# Mutating a nanobody against gluconate 2-dehydrogenase subunit 3

Target, *Pseudovibrio* gluconate 2-dehydrogenase subunit 3 (possibly one domain): MYFRLLIIGLLCASAPAMAATQAIKTETIRIQRPKAEQFPLLDEDFNRDTSLEDALDNEFAEEPPLPKLEVFYDDTGLPEAVKVTRAALIEIARSGDVSALAPLFAKQEQPPELSFTPVRDPVGFLKDSSGDGEGHEILAILLDIVTAGYLRLNEGTEEETYVWPYFARYPLHDLTPSQKVEMYQIVTAADYYEMLDYGAWTFYRLGISKNGDVRSFIAGD

Starting nanobody, numbered sequentially: QVQLVESGGGLVQAGDSLRLACAASGIAFRYYSMGWFRQAPGKEREYIARINPGGGYTYYADSVKGRYTISRDNAKNTAYLQMNSLKPEDTANYYCAADLGGGVIGKNEPFDYWGQGTQVTVSS

A model of the two together, with the target as the first chain:
């Protein structure tokens, strides 16, 4: 867990391990093979006709569709408090001054989660997490994700949260070509293939509560 | 329409093993991370294990690491929790949960779907 967080943070700035033997063996092989050869009629481990037919029938016939996730791109779907916070975050990110986040966070009853472990100095933590050590890269990441499409989670409850980018809770291997272009404005292809292997979005994501509090700005698992 | 149904709970003695199952319906199970939680009476819910959609990555809380094993069978839409070397302290209601894609937005964020729970009681 600890090392995965560090690796993911570094991959946002660059992809230094792309040439690693395991990455080439696993991801390159899956990427280079036509998907039709891997799936349509056979499970590579099966030699039983009846068992294979039952597995294929069950897999194709009964899988419900993924939930129809409504992705929003503008602020018309946001509560006023969330709009205000989003606008403030964008302004701060564009200013390049990570220290300006401190008064935004200080107003909140609960501090934002910036790590899965407690963080005493949010601004210092964000500078340390930034590849440049000064916070400019982390502000660029914040700007990229908060201006992307978002999801509304847990609507109508006390846990209602607006999440950027929508990829954080979206099936990553079911993206359209247009959605992949959106995603590649945020992460590299190396990041994407690592997250496909993991099965989930592990890059930065932002959660804002319906009250406008920044609930989280976190990476990793 | 979405249901997560736990089974396999019961009364056992300290040192025994139990295997819990979580049968999912109404979701495309292979795209969901599965988690196990437990809650003892009067205690807060504890996040104890998770497995990613593909099954290759797992997480365990320190309280159960080495004794519990999470697994899944995507062909059967079922997640499992193998619990070995059970202690009276493991007595709790055990809940399975599912998240699409498995990314945790924050450590206190609720999962998308929850089961109703199955009781595990470990007598000394």
């Amino acid at each position: 867990m600890y090392f995965r967080l560090l690796i993911i943070g570094l991959l946002c700035a660059s992809a230094p391990a792309m040439a690693a033997t395991q990455a080439i063996k696993t991801e390159t092989i899956r990427i280079q093979r036509p998907k039709a050869e891997q799936f349509p009629l056979l499970d590579e481990d099966f030699n039983r006709d009846t068992s294979l037919e039952d597995a294929l029938d069950n897999e194709f016939a009964e899988e419900p569709p993924l939930p129809k996730l409504e992705v929003f791109y503008d602020d018309t779907g946001l509560p006023e408090a969330v709009k205000v916070t989003r606008a403030a975050l964008i302004e701060i990110a564009r200013s390049g001054d990570v220290s300006a986040l401190a008064p935004l966070f200080a107003k909140q009853e609960q501090p934002p989660e910036l790590s899965f472990t407690p963080v005493r100095d949010p601004v210092g933590f964000l500078k340390d997490s930034s590849g440049d050590g000064e916070g400019h890269e982390i502000l660029a990441i914040l700007l990229d994700i908060v201006t992307a499409g978002y999801l509304r989670l847990n609507e109508g409850t006390e846990e209602e949260t607006y999440v950027w980018p929508y990829f954080a809770r979206y099936p990553l291997h079911d993206l359209t070509p247009s959605q992949k272009v959106e995603m590649y404005q945020i992460v590299t292809a190396a990041d994407y293939y690592e997250m496909l292997d993991y099965g989930a979005w592990t890059f930065y994501r932002l959660g804002i509560s319906k009250n406008g509090d920044v609930r989280s700005f976190i990476a990793g698992d | 329409q979405v249901q997560l149904v736990e089974s396999g709970g019961g009364l056992v003695q300290a040192g025994d093993s139990l295997r819990l199952a979580c049968a999912a319906s109404g979701i495309a199970f292979r795209y969901y991370s599965m988690g196990w939680f437990r809650q003892a009476p009067g205690k807060e819910r504890e996040y104890i294990a998770r497995i990613n959609p593909g099954g290759g990555y797992t997480y365990y809380a320190d309280s159960v690491k080495g004794r519990y094993t999470i697994s899944r069978d995507n062909a059967k839409n079922t997640a499992y929790l193998q619990m070995n070397s059970l202690k009276p302290e493991d007595t709790a209601n055990y809940y399975c949960a599912a998240d699409l894609g498995g990314g945790v937005i924050g450590k206190n964020e609720p999962f998308d779907y929850w089961g109703q729970g199955t009781q595990v009681t470990v007598s000394s």

All structures and binding outcomes here are computed, not measured.

## Round 1: Y31T+Y57T

Binder Tyr31 in CDR1 rests against target Leu66 and His173, while Tyr57 in CDR2 contacts target Tyr198 and hydrogen-bonds to Asp197. Predicted engagement wanes with Y31T+Y57T. No reliable pose emerges, but threonine may be too short to replace these rings.

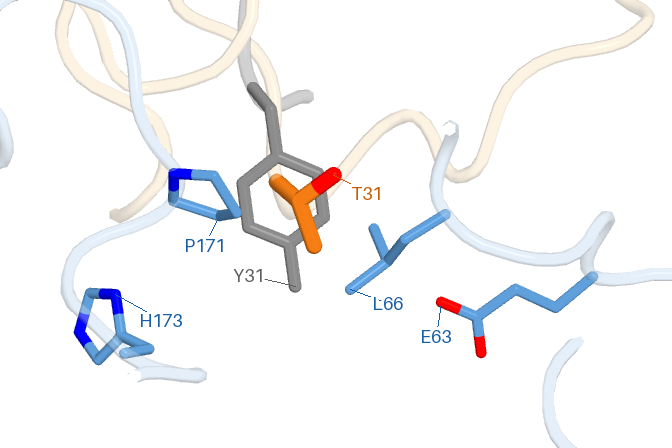
Y31T near target Leu66 and His173, with the old side chain gray, the new orange and target residues blue. Throughout, dashed lines are the polar contacts of just the one model drawn; some don't hold up in repeat predictions, and the text doesn't count them.

## Round 2: G26L+L100I

Binder Gly26 grazes target Pro64, and Leu100 in CDR3 lies against target Pro67 and Leu69. The G26L+L100I form is predicted to grip less tightly. Its placement is uncertain, so contacts cannot explain why.

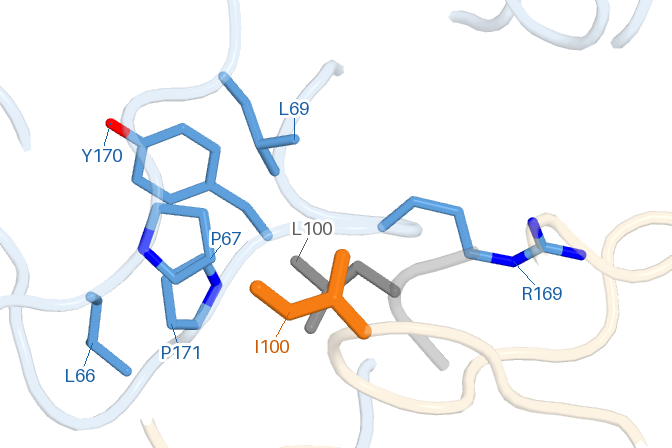
L100I near target Pro67 and Leu69.

## Round 3: Y31P+N108R

Binder Tyr31 covers target Leu66 and His173, and Asn108 brushes target Glu113. The computed call on Y31P+N108R is worse. There is no dependable pose, though proline could both remove aromatic packing and distort CDR1.

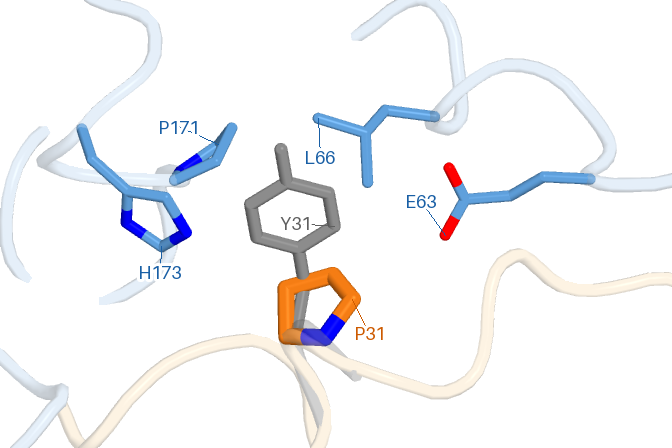
Y31P, overlaid on the earlier pose, near target Leu66 and His173.

## Round 4: L100K+P110A

Binder Leu100 meets target Pro67 and Leu69, and Pro110 meets target Glu159. Once L100K+P110A is made, the binder is expected to hold more loosely. The pose is unresolved, but lysine's charge plausibly suits that nonpolar patch poorly.

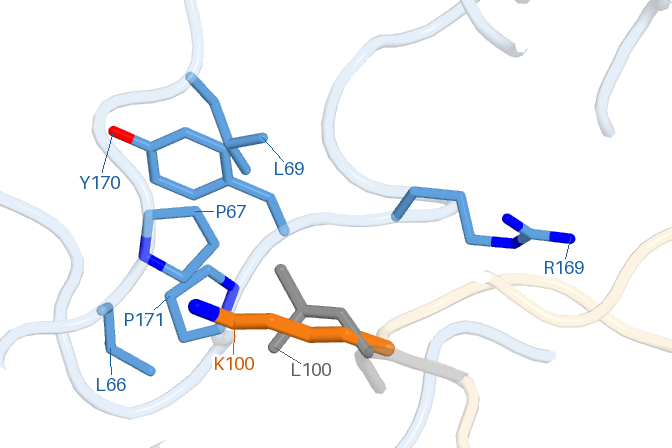
L100K, overlaid on the earlier pose, near target Pro67 and Leu69.

## Round 5: G26P+V104I

Binder Gly26 skims target Pro64. Val104 touches target Phe116, and its backbone hydrogen-bonds to target Arg205. Predicted engagement intensifies greatly, and G26P+V104I becomes the working design.

Binder Ile104 keeps valine's contacts and also reaches target Asp221, while Pro26 still only skims Pro64. The pose shifts: the backbones of binder Leu100 and Gly101 bond to target Arg169 and Trp201 respectively, and binder Asp99 loses its salt bridge to Arg169. Fuller packing, a stiffer CDR1 or both could be responsible.

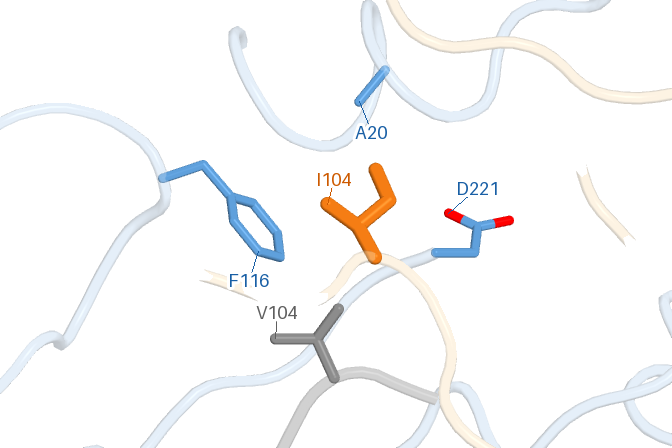
V104I near target Phe116 and Asp221, with the old binder overlaid on the new pose.

## Round 6: Y31S+P110G

Binder Tyr31 contacts target Leu66 and His173. Pro110 now sits against target Leu153 and Thr161, its backbone bonded to Arg169. The Y31S+P110G form is predicted to grip far less tightly. No trustworthy pose results, but both mutations remove rings that probably supply packing and shape.

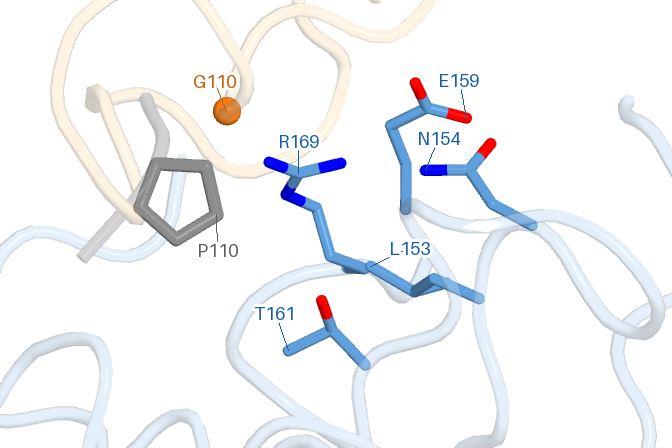
P110G near target Leu153, Thr161 and Arg169.

## Round 7: I27M+T58W+G106R+N108K

Binder Ile27 grazes target Pro64, Thr58 grazes target Ile24, and Gly106 brushes target Glu113 and Phe116. Binder Asn108 packs and hydrogen-bonds with target Glu113 and Arg215. The computed call is far worse. Without a credible pose, crowding and the loss of Asn108's bonding are only possibilities.

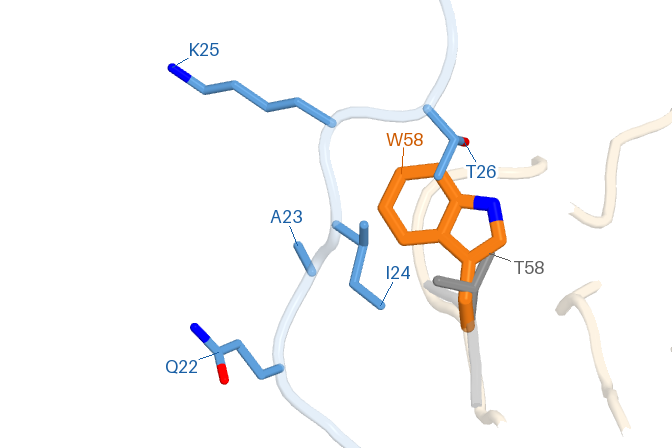
T58W, overlaid on the earlier pose, near target Ile24.

## Round 8: G106A+D112T

Binder Gly106 lightly touches target Glu113 and Phe116, and Asp112 forms a salt bridge with target Arg169. Once G106A+D112T is made, the binder is expected to hold more tightly, so this becomes the working design.

Binder Ala106 settles against Phe116, while Thr112 only grazes target Leu153 and Asn154. In the shifted pose, binder Asp99 pairs with Arg169 again and Phe111's backbone bonds to Asn154, though the new backbone bonds from round 5 disappear. Alanine's methyl may fill a gap while Asp99 compensates for the removed charge.

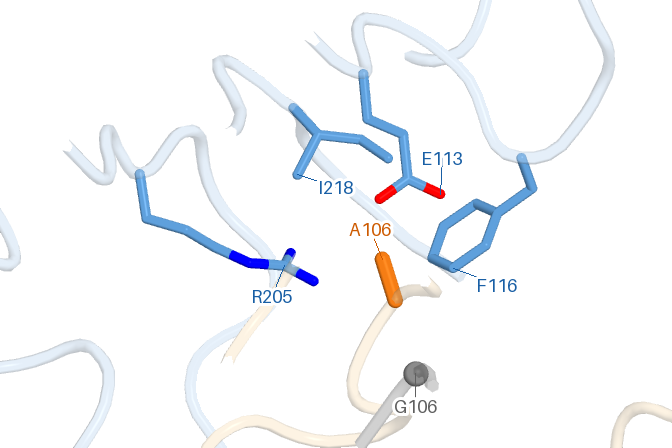
G106A near target Glu113 and Phe116.

## Round 9: L100I+N108G

Binder Leu100 spans target Pro67, Leu69 and Arg169 through Pro171, while Asn108 engages target Glu113 and Arg215. Predicted engagement wanes with L100I+N108G. Binder Ile100 misses Leu69, and Gly108 keeps only its backbone bond to Glu113. Losing asparagine's hold on Arg215 is a plausible cost.

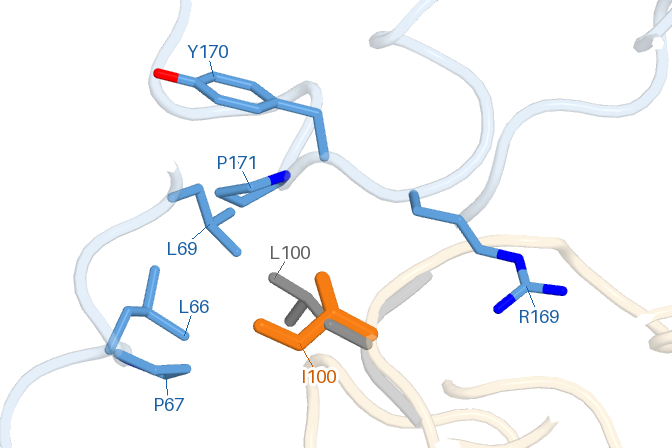
L100I near target Pro67, Leu69 and Pro171.

## Round 10: Y31I+D99Q

Binder Tyr31 lies on target Leu66 and His173, and Asp99 pairs with target Arg169. The Y31I+D99Q form is predicted to grip far less tightly.

Binder Ile31 touches target Leu66, Pro67 and Pro171 but misses His173, and Gln99 hydrogen-bonds to Arg169. The pose shifts, pulling binder Tyr59 and Ala106 off target Phe116. These packing losses may outweigh a new salt bridge from binder Glu109 to Arg169.

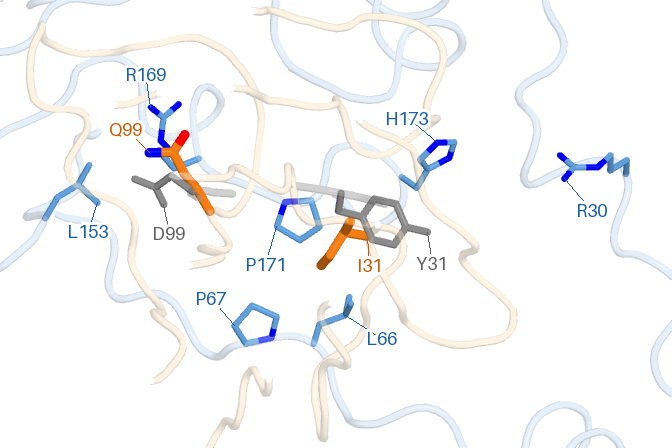
Y31I+D99Q near target Leu66, Arg169 and His173.

## Round 11: Y31L+P110D

Binder Tyr31 contacts target Leu66 and His173, and Pro110 contacts target Leu153, Thr161 and Arg169. The computed call on Y31L+P110D is far worse. The pose is uncertain, but leucine lacks tyrosine's flat ring, and aspartate probably fits poorly beside target Leu153 and the acidic Glu159.

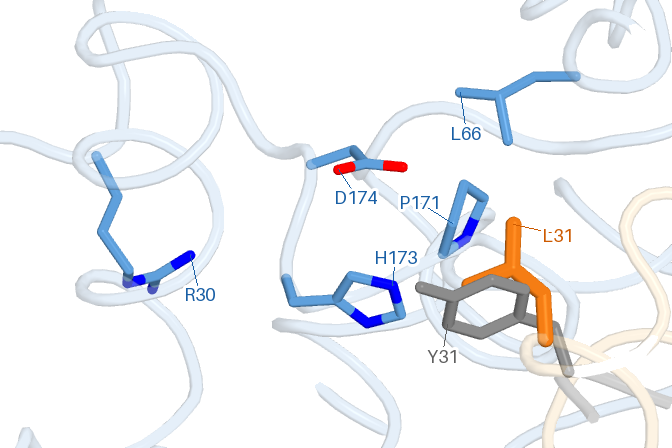
Y31L near target Leu66 and His173.

## Round 12: Y31H+G102N

Binder Tyr31 bridges target Leu66 and His173, and Gly102 bonds backbone to backbone with target Ala168. Once Y31H+G102N is made, the binder is expected to hold far more loosely.

Binder His31 retains only Leu66, and Asn102 trades the backbone bond for contact with target Arg169. The shifted pose also loses contacts with target Phe116, Leu153 and Asn154. Glycine may permit a close approach that a side chain obstructs.

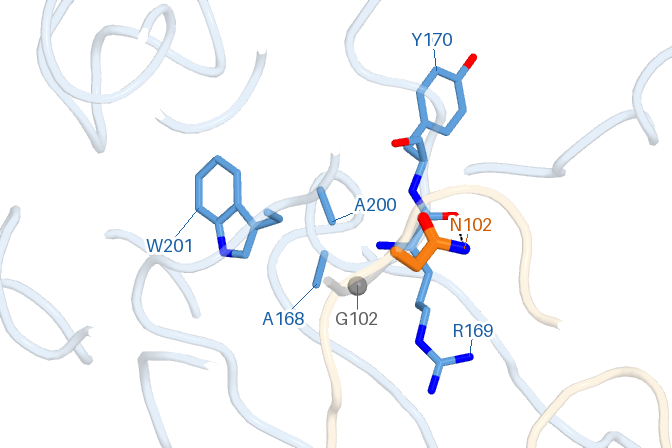
G102N near target Ala168 and Arg169.

## Round 13: G55P+D99L+G102H+P110E

Binder Gly55 has no steady partner, Asp99 pairs with target Arg169, Gly102 bonds to target Ala168, and Pro110 rests on target Leu153 and Thr161. Predicted engagement wanes sharply.

Binder Pro55 grazes target Asp197, Leu99 touches Arg169, and His102 fits against target Arg169 through Leu172 and Ala200. However, binder Glu110 approaches the like-charged target Glu159, and the pose shifts, shedding contacts with target Phe116 and Glu113. Repulsion and displacement likely outweigh the added packing.

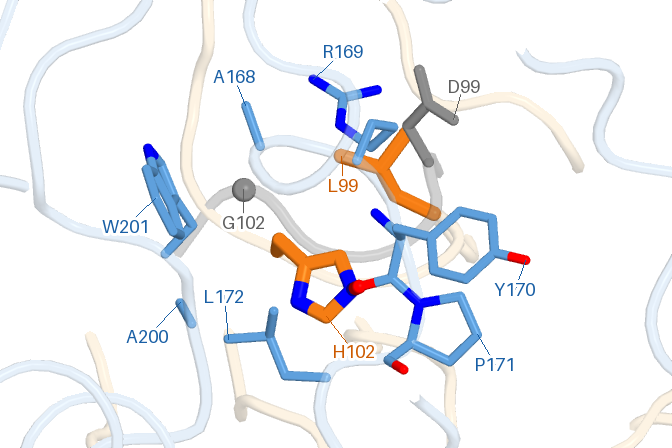
G102H+D99L near target Ala168, Arg169 and Tyr170.

## Round 14: R30K+Y32V

Binder Arg30 forms a salt bridge with target Glu63 while lying near the target's own Arg30, and Tyr32 brushes target Pro67. The R30K+Y32V form is predicted to grip far less tightly.

Binder Lys30 merely grazes Glu63, Val32 has no steady partner, and contacts with target Phe116 and Leu153 are lost. Lysine keeps the charge but may lack arginine's reach, and Tyr32 may have supported the loops.

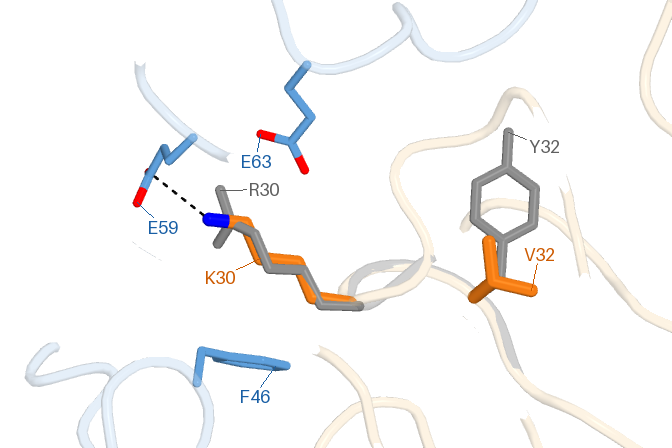
R30K+Y32V near target Glu59 and Glu63, with the old binder overlaid on the new pose.

## Round 15: G54N+D99A+L100I+K107Y

Binder Gly54 has no steady partner, Asp99 pairs with target Arg169, Leu100 covers the target patch around Pro67 and Pro171, and Lys107's backbone bonds to target Glu113. The computed call is better, making this the working design.

In a shifted pose, binder Asn54 hydrogen-bonds to the backbone of target Asp197 and Tyr198. Binder Ala99 only grazes Arg169, Ile100 contacts target Pro67, Leu69 and Pro171, and Tyr107 keeps the backbone bond. Asparagine's bonds may offset the lost salt bridge, though no mutation is isolated. L100I also appears in two losing variants, so its own effect is unclear.

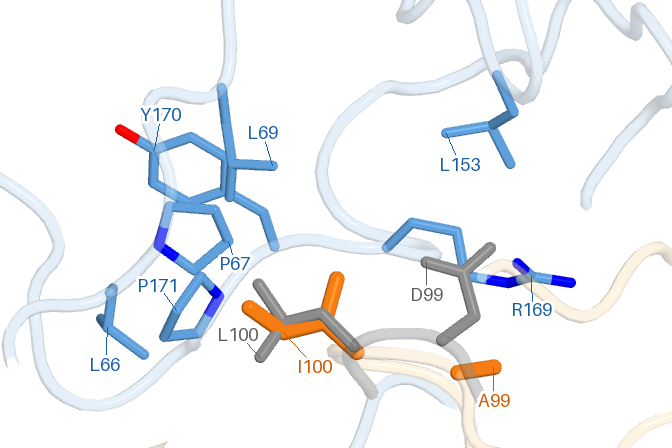
L100I+D99A near target Pro67, Leu69, Arg169 and Pro171.

## Round 16: P26I+T112R

Binder Pro26 now rests on target Pro64, and Thr112 brushes target Asn154. Once P26I+T112R is made, the binder is expected to hold far more loosely. No reliable pose emerges, but isoleucine could loosen CDR1, and arginine could repel target Arg169.

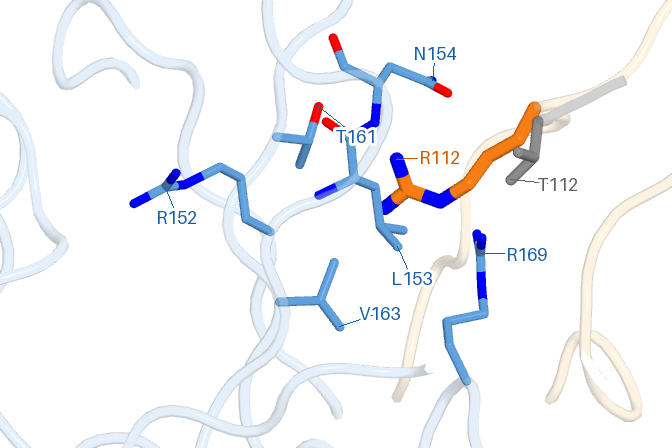
T112R, overlaid on the earlier pose, near target Asn154 and Arg169.

## The resulting design

The best design comes from round 15 and carries G26P+G54N+D99A+L100I+V104I+G106A+K107Y+D112T. Its modelled interface is confident, and its predicted binding is far better than the starting nanobody's.

Sequence: QVQLVESGGGLVQAGDSLRLACAASPIAFRYYSMGWFRQAPGKEREYIARINPNGGYTYYADSVKGRYTISRDNAKNTAYLQMNSLKPEDTANYYCAAAIGGGIIAYNEPFTYWGQGTQVTVSS

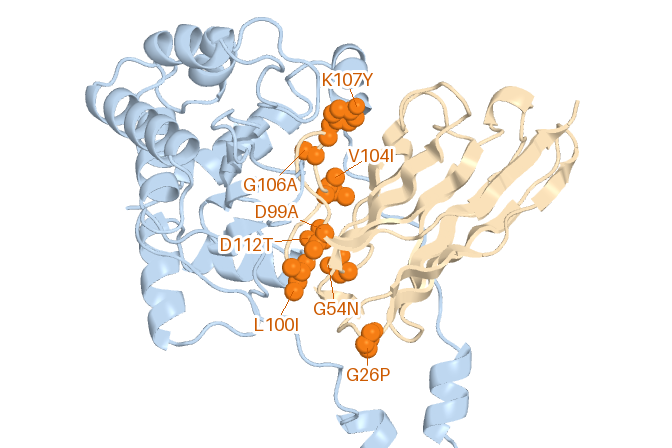
The final complex, with the target pale blue, the binder pale orange and mutated side chains as orange spheres.

## What this target wants

Mutations always came in groups, so preferences at single positions are inferences. In CDR1, the predictions favor Pro26 against target Pro64, Arg30 paired with target Glu63, and Tyr31 across target Leu66, Pro171 and His173. In CDR2, they favor hydrogen-bonding asparagines at 52 and 54 and aromatic Tyr57, gathered around target Tyr198.

In CDR3, they favor nonpolar side chains: leucine or isoleucine at 100 against target Pro67 and Leu69, Ile104 and small Ala106 against target Phe116, and Pro110 against target Leu153 and Thr161. Binder Asn108 supplies hydrogen bonds to target Glu113 and Arg215, and Glu109 pairs with target Arg205. Salt bridges from binder positions 99 and 112 to target Arg169 appear dispensable.

The predictions discourage replacing binder Tyr31, Asn108 or Pro110, enlarging Gly102, or placing a positive charge at 100, 106 or 112. Overall, they favor modest additions that preserve the existing packing and backbone hydrogen bonds.